# Side-chain changes in a minibinder against an N-acetyltransferase domain

An arginine stood out on one helix of the target, an N-acetyltransferase domain-containing protein. Its long side chain offered both a charged tip for pairing and a hydrocarbon stem for packing.

Target sequence: MNTFLETGRLVLRGFTEADADHLLALDNDPDVMRFINGGRPTSREAIQTQTLPRLLHDYPCFGTRGYWAAEEKSTGLFLGWFEFRPLDDHNPAVVELGYRLNKAAWGRGYATEGSRALIHKGFTVLGVERVTANTMAVNTGSRRVMEKAGLTFLRSFTGEWPEAIEGSEQGEVEYELTRVKWVQYA

Starting minibinder, 69 residues: SMEELLEKAIRAGYKHFPYLRLRVEREEDSIKVTFDDNGFKHVFRVKGDNVTYIDDKYLPFTVDEFLRE

The predicted pose of the binder on its target:
Amino acid sequence: MNTFLETGRLVLRGFTEADADHLLALDNDPDVMRFINGGRPTSREAIQTQTLPRLLHDYPCFGTRGYWAAEEKSTGLFLGWFEFRPLDDHNPAVVELGYRLNKAAWGRGYATEGSRALIHKGFTVLGVERVTANTMAVNTGSRRVMEKAGLTFLRSFTGEWPEAIEGSEQGEVEYELTRVKWVQYA
Amino acid sequence: SMEELLEKAIRAGYKHFPYLRLRVEREEDSIKVTFDDNGFKHVFRVKGDNVTYIDDKYLPFTVDEFLRE
């Protein structure tokens, strides 16, 4: 077993190519993908040639992966994944936190639980100094997770969408948590 | 110029990744361009006459091939 960390209810493990069907189901749920691509379907070819290679990437400055499959301990069920990856392959100081969980995991505190554990490991073991996260401004569920994990609002920004999705006109937000602040209030 | 190279990089992004969200962020001496492909980011830095790929690794082509018109 390729376990990166465990929480009370979660196992975070490395992806393998055997996860392709899990990823296909996740990325083809339009509710899951609503604030990512507007719910547009994702082909098996895209999962195998684009998604999996990125999820399997090793980051030299971490000596390990930046994306982690999340399983529920009690059932062994795949719940989705967490991102906790360096923004620079050669510098662990700044990481991006993300999460993409299937609907069965929503409303149960799993995103917060996994995020807090990743942040703790990042600041205590991986050499992380700053955690960042971003989402569409209207994605209030994701913003609440960021806040519960200890991140605070940093800025708003706008992007260009080749095809507008609902709510994208209100822009995007970035949140952050520094190790200094985390130590003070953790 | 840096602005011409930025425009070329943006055109290349839309040519290769038509579903991408584009972000342009000015830094002290460079411009950072992010193409978001289904939540997976391709990050380029435009500085002077150079474009470098600085985040998420898996382009199916080199930077020179990416920019080729």

Nothing was measured for binding; all structures and outcomes here were computed predictions.

That arginine, target R54, joined T51, L55, Y67 and W81 in a pocket around binder F40. Elsewhere, the binder's first strand ran along the target loop containing E160 and W161, and binder residues 55 to 58 faced target H57, R85 and D89.

## 1. R23S

When R23S was applied to the starting design, predicted binding went down. Binder R23, on the first strand, had rested against target F157 and formed a salt bridge with E172. The mutant could not be placed reliably, but serine was probably too short to replace that packing, and it had no charge to offer.

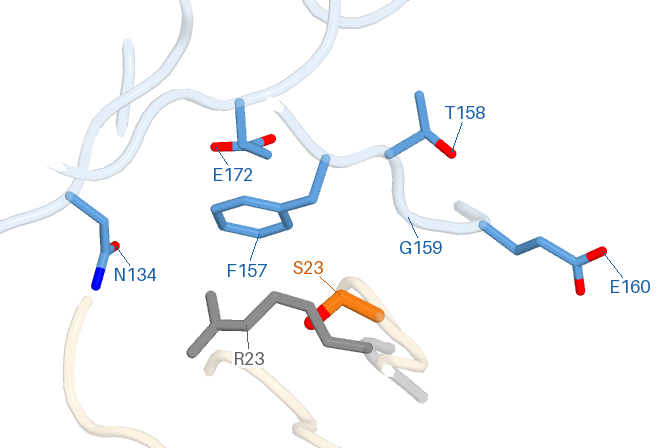
R23S, with the old side chain in gray, the new one in orange and target residues, including F157 and E172, in blue. Each close-up shows one of several predicted models, with close polar atoms joined by dashes; a bond that most other predictions lack is treated as absent in the text.

## 2. D55E/K57E

The D55E/K57E mutant was modelled as affinity-reducing. These binder loop residues had formed salt bridges, D55 with target R85 and K57 with target D89, and no dependable pose emerged after the changes. Repulsion between the new E57 and target D89 was a plausible cause, although neither change was tested alone.

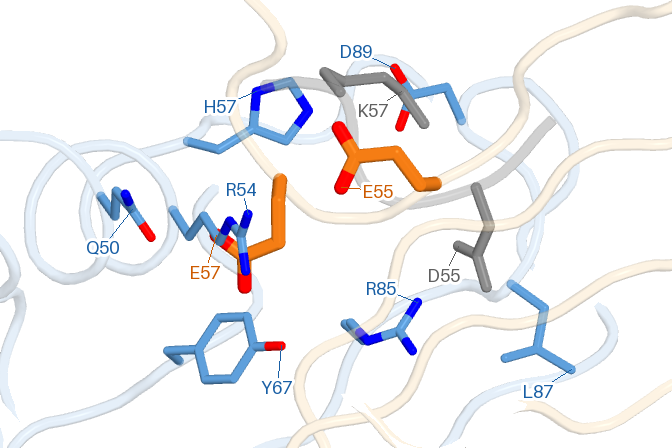
D55E/K57E laid onto the earlier design's pose, with target R54, H57, R85 and D89.

## 3. R21F

Under R21F, the predicted interaction was essentially unaffected, and the starting design stayed in place. Binder R21 had lain against target W161 and paired with E172. Phenylalanine gave up the salt bridge but still touched these residues and reached G159, while binder K57 stopped packing against target D89. The ring's packing may have offset the lost charge.

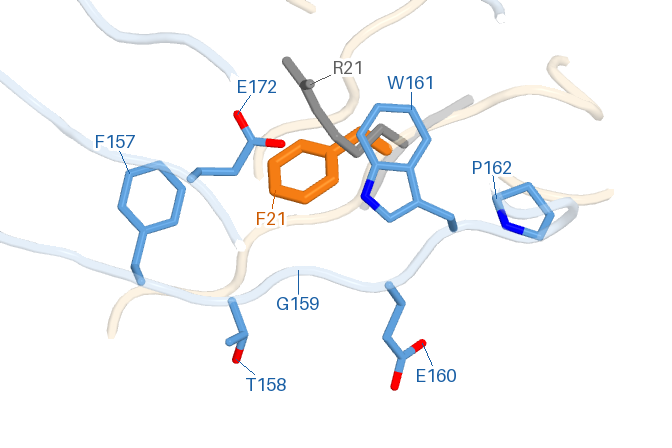
R21F beside target G159, W161 and E172.

## 4. N38Y

N38Y was predicted to be detrimental to binding. From a binder loop, N38 had nestled against target M33 and N37, with hydrogen bonds to N37 and T42 and a backbone hydrogen bond to R100. The mutant's position was uncertain; a bulky ring may not have fitted where the small amide had.

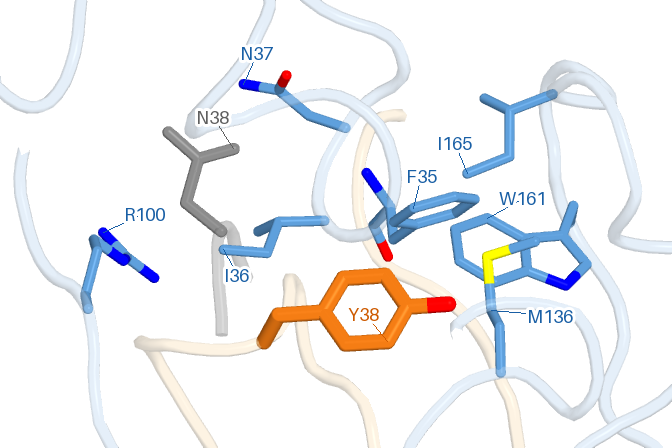
N38Y laid onto the earlier design's pose, among target I36, N37 and R100.

## 5. K41D

K41D seemed to diminish computed affinity. Binder K41, on the third strand, had formed a salt bridge with target E96. No trustworthy pose was obtained, but aspartate would have brought a negative charge toward that glutamate, presumably replacing attraction with repulsion.

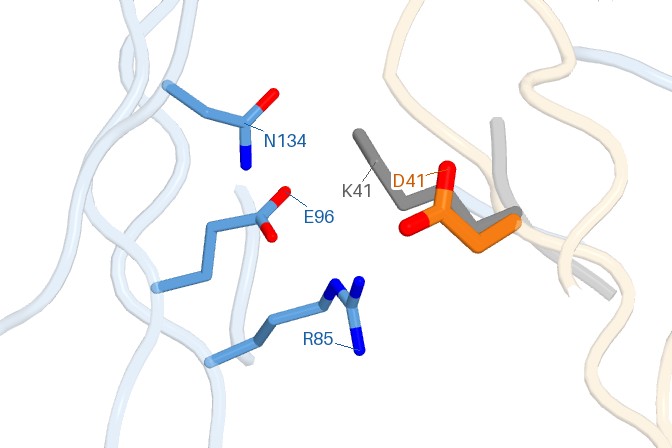
K41D laid onto the earlier design's pose, with target R85, E96 and N134.

## 6. L20A/K57G

With L20A/K57G applied, predicted binding went up, and this became the best design so far. Binder L20 had only grazed target P162, and alanine remained similarly peripheral. Glycine at binder position 57 gave up the lysine's packing against target H57 and its salt bridge with D89.

Nearby, binder D56 gained a salt bridge with target R54. However, binder Y58 drew away from target R54 and H57, and binder N38 lost its hydrogen bond to target T42. Glycine's flexibility may have let the loop settle differently, but the contacts did not clearly explain the gain, and neither change could be credited alone.

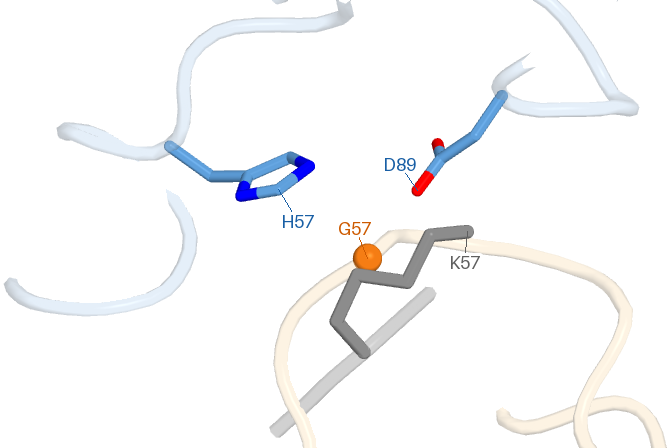
K57G beside target H57 and D89.

## 7. L22N

L22N was modelled as an affinity-neutral change to the L20A/K57G design and was not kept. Binder L22 had packed against target E160 and shared a backbone-to-backbone hydrogen bond with it. Asparagine lost the packing but retained the bond, suggesting that the backbone mattered more here. Binder N38 also regained packing against target N37.

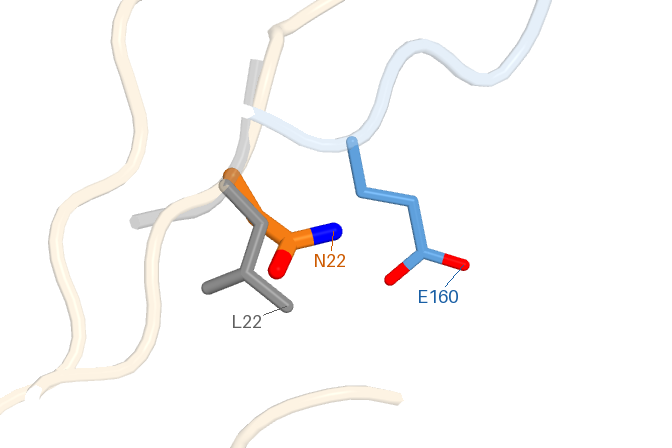
L22N beside target E160.

## 8. F40V

Under F40V, interaction with the target was predicted to be strongly disfavoured. Binder F40, on the third strand, had filled the pocket of target T51, R54, L55, Y67 and W81. The mutant found no convincing placement, probably because short, branched valine could not reach the surfaces that the ring had covered.

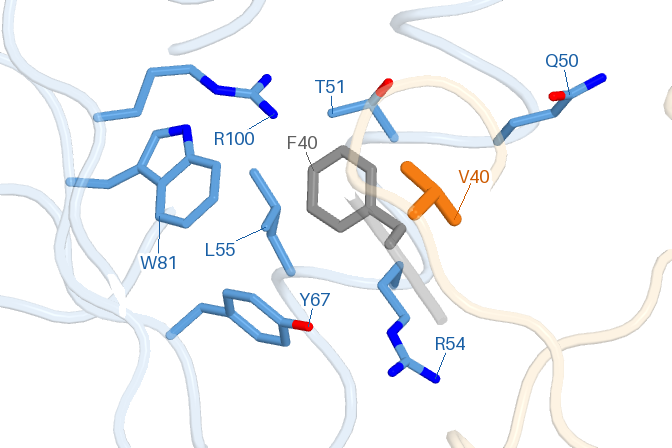
F40V among target T51, R54, L55, Y67 and W81.

## 9. N38Q/D55F

Applied to this binder, N38Q/D55F was predicted to harm binding. Glutamine preserved position 38's hydrogen bonds with target N37 and R100. Phenylalanine at binder position 55 traded a salt bridge with target R85 for packing against R54 and R85, and binder E25 lost its salt bridge with target R155. The lost charge pairs may have mattered, but the effects of the changes could not be separated.

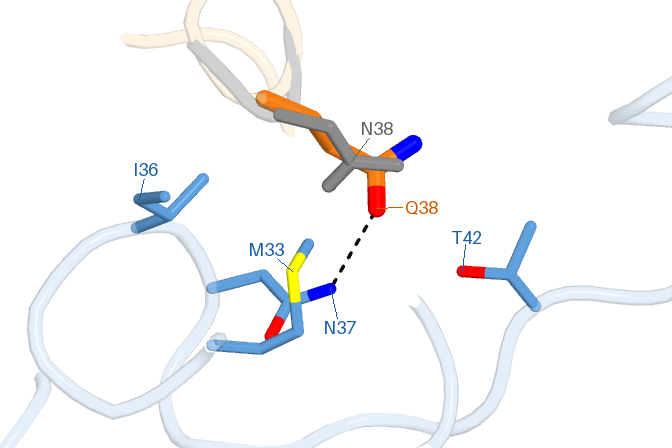
N38Q near target M33, I36, N37 and T42.

## 10. D55W

D55W seemed to leave predicted affinity intact and was not carried forward. Tryptophan abandoned the salt bridge with target R85 and merely brushed L87, while binder N38 gained a hydrogen bond to target R40. The salt bridge thus appeared dispensable, or at least replaceable, in this design.

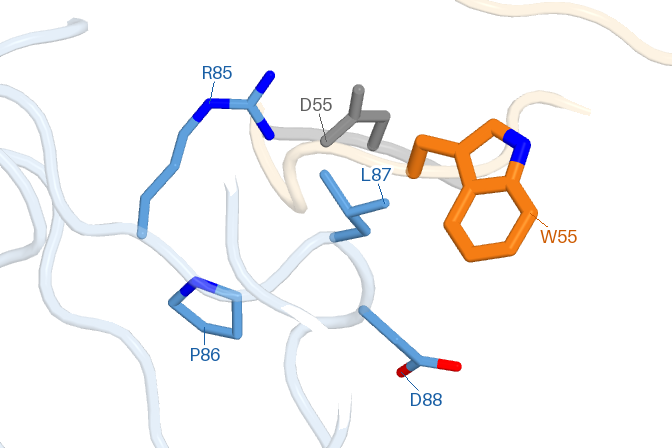
D55W beside target R85, P86, L87 and D88.

## 11. K41Y

When K41Y was introduced, predicted binding fell. Tyrosine kept the backbone hydrogen bond to target R54 but lost the lysine's packing and salt bridge with E96. The binder also shifted: its Y19 moved from target R40 to A46 and Q50, and its R21 left target E172 for the backbone of I36. Together with K41D, this suggested that a positive charge was needed opposite target E96.

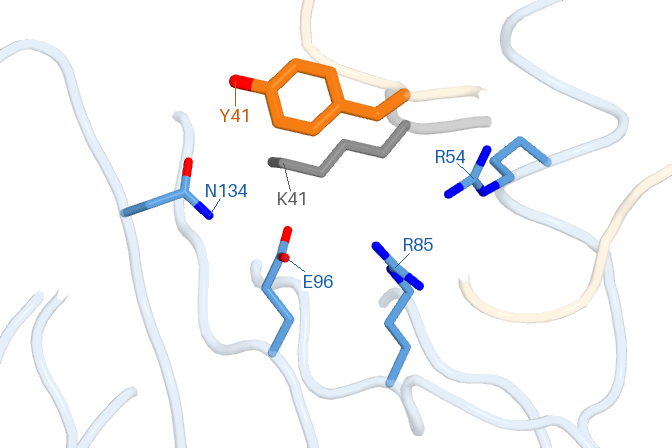
K41Y with target R54, R85, E96 and N134.

## 12. G57R

In the modelled complex, G57R was affinity-neutral, so glycine stayed. Binder G57 had made only glancing contact with target H57 and D89, and arginine did little more than skim target R54. Binder D56 lost its salt bridge with R54 at no evident cost, hinting that this pairing contributed little.

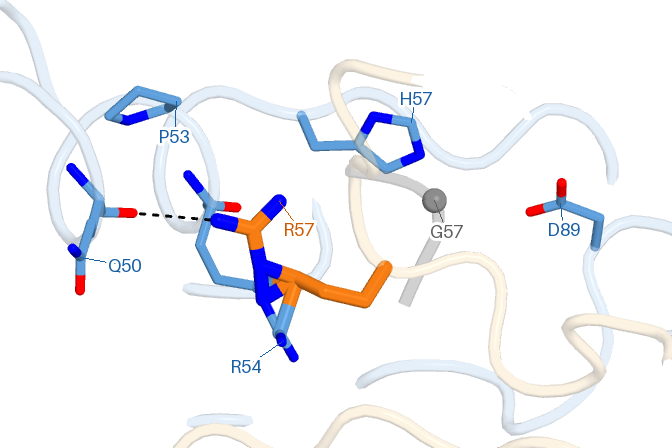
G57R near target R54, H57 and D89.

## 13. D37V

Under D37V, the computed interaction was about the same, and the change was dropped. Binder D37, on the second strand, had scarcely reached target Q50, and valine made no consistent contact. Although binder Y58 regained packing against target R54, position 37 itself seemed too peripheral to matter much.

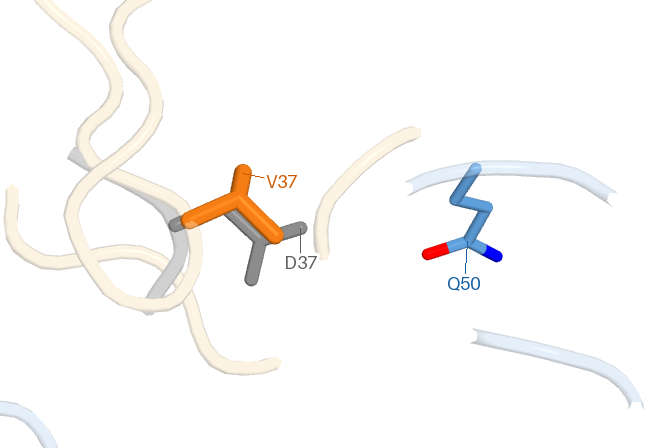
D37V near target Q50.

## 14. H42Y

H42Y was predicted to be beneficial for binding and joined L20A/K57G in the best design so far. Binder H42, on the third strand, had hydrogen-bonded to target R54, whereas tyrosine touched it only lightly. Binder N38 gained a hydrogen bond to target R40, but the local contacts did not account for the improvement.

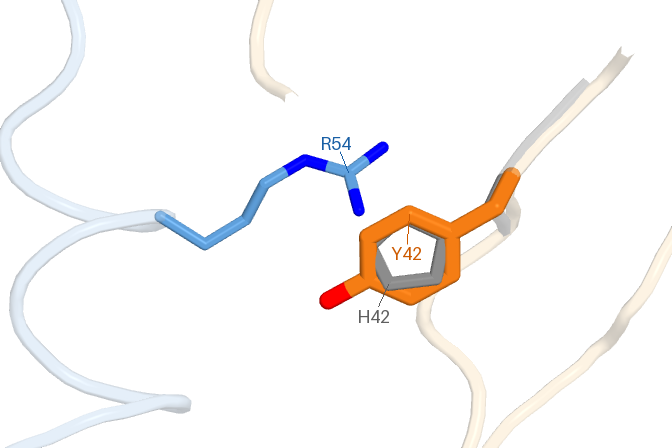
H42Y beside target R54.

## 15. Y19R/F40L

Y19R/F40L appeared to lower predicted affinity. Arginine at binder loop position 19 still lay against target R40, but now brought like charges together. Leucine at binder position 40 kept contact with target T51, R54 and Y67 while losing L55 and W81. Binder N38 also lost its hydrogen bond to target R40. Repulsion, an underfilled pocket or both could have been responsible.

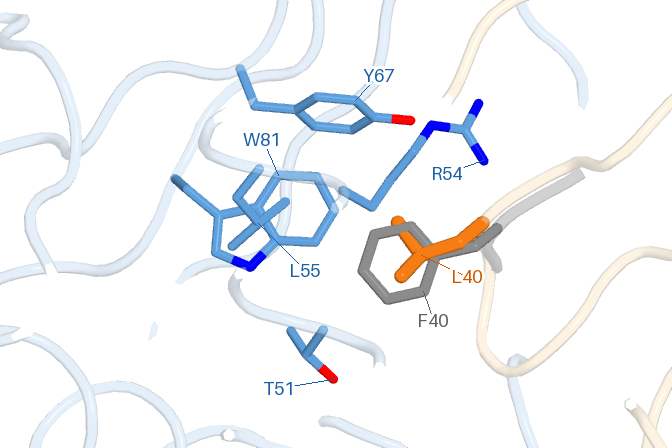
F40L among target T51, R54, L55, Y67 and W81.

## 16. D56A

Once D56A was applied, predicted binding rose sharply, and the change was kept. Binder D56 had formed salt bridges with target R54 and R85 and a hydrogen bond with Y59. Alanine surrendered these but kept the backbone hydrogen bond to target H57 and the packing against Y59. It also settled against target L87, D88 and D89, forming a backbone-to-backbone hydrogen bond with L87, while binder D55 took over the pairing with target R54.

The small, uncharged side chain probably let the binder approach an acidic target loop that aspartate suited poorly.

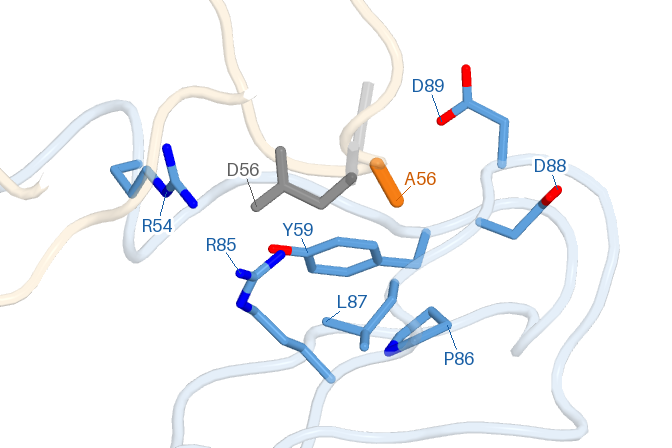
D56A with target R54, Y59, R85, L87, D88 and D89.

## 17. L22F

L22F was computed to be an affinity-reducing change and was not kept. Phenylalanine preserved the first strand's backbone hydrogen bond with target E160 and added packing against that residue. These contacts left the decline unexplained.

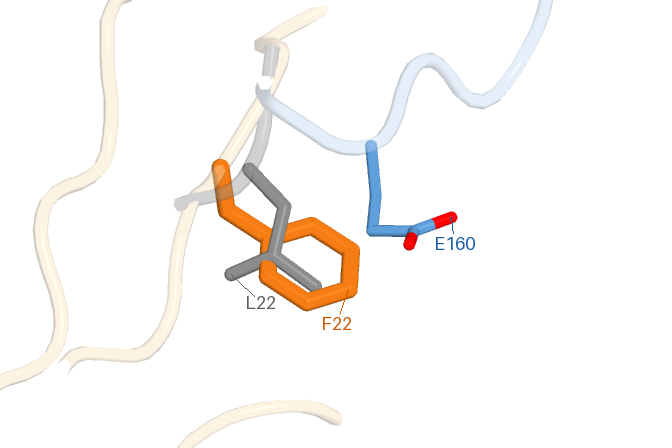
L22F beside target E160.

## The resulting design

The best design overall carried L20A/H42Y/D56A/K57G. It was predicted to bind far better than the start, and its interface was modelled with confidence.

Final sequence: SMEELLEKAIRAGYKHFPYARLRVEREEDSIKVTFDDNGFKYVFRVKGDNVTYIDAGYLPFTVDEFLRE

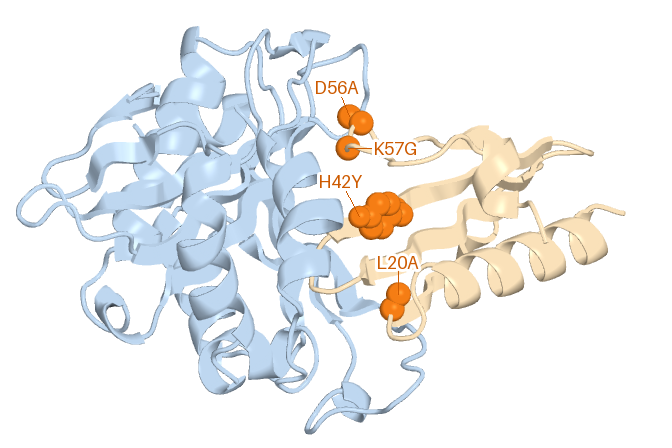
The whole final complex, with the target in pale blue, the binder in pale orange and side chains that differ from the start as orange spheres.

## What the target wanted from a binder

The predictions favoured phenylalanine at binder position 40, filling the pocket between target R54 and W81; valine there was very costly. Around it, they favoured a compact polar asparagine at 38 and a lysine at 41 facing target E96. Tyrosine was preferred to histidine at 42, for unclear reasons.

On the binder's first strand, the predictions favoured arginine at 23, against target F157. Position 22 held a backbone bond to target E160 and accepted leucine or asparagine, while 21 accepted arginine or phenylalanine. In the later binder loop, the clearest preference was for alanine at 56, close against target L87 to D89, even at the expense of salt bridges. Position 55 tolerated tryptophan and 57 tolerated glycine or arginine, though both were tested only before D56A.

The predictions argued against shrinking binder residues 23 or 40, removing the positive charge at 41, or placing aromatic rings at 22 or 38. Like charges facing target R40 or D89 also looked worth avoiding, although that evidence came only from paired changes.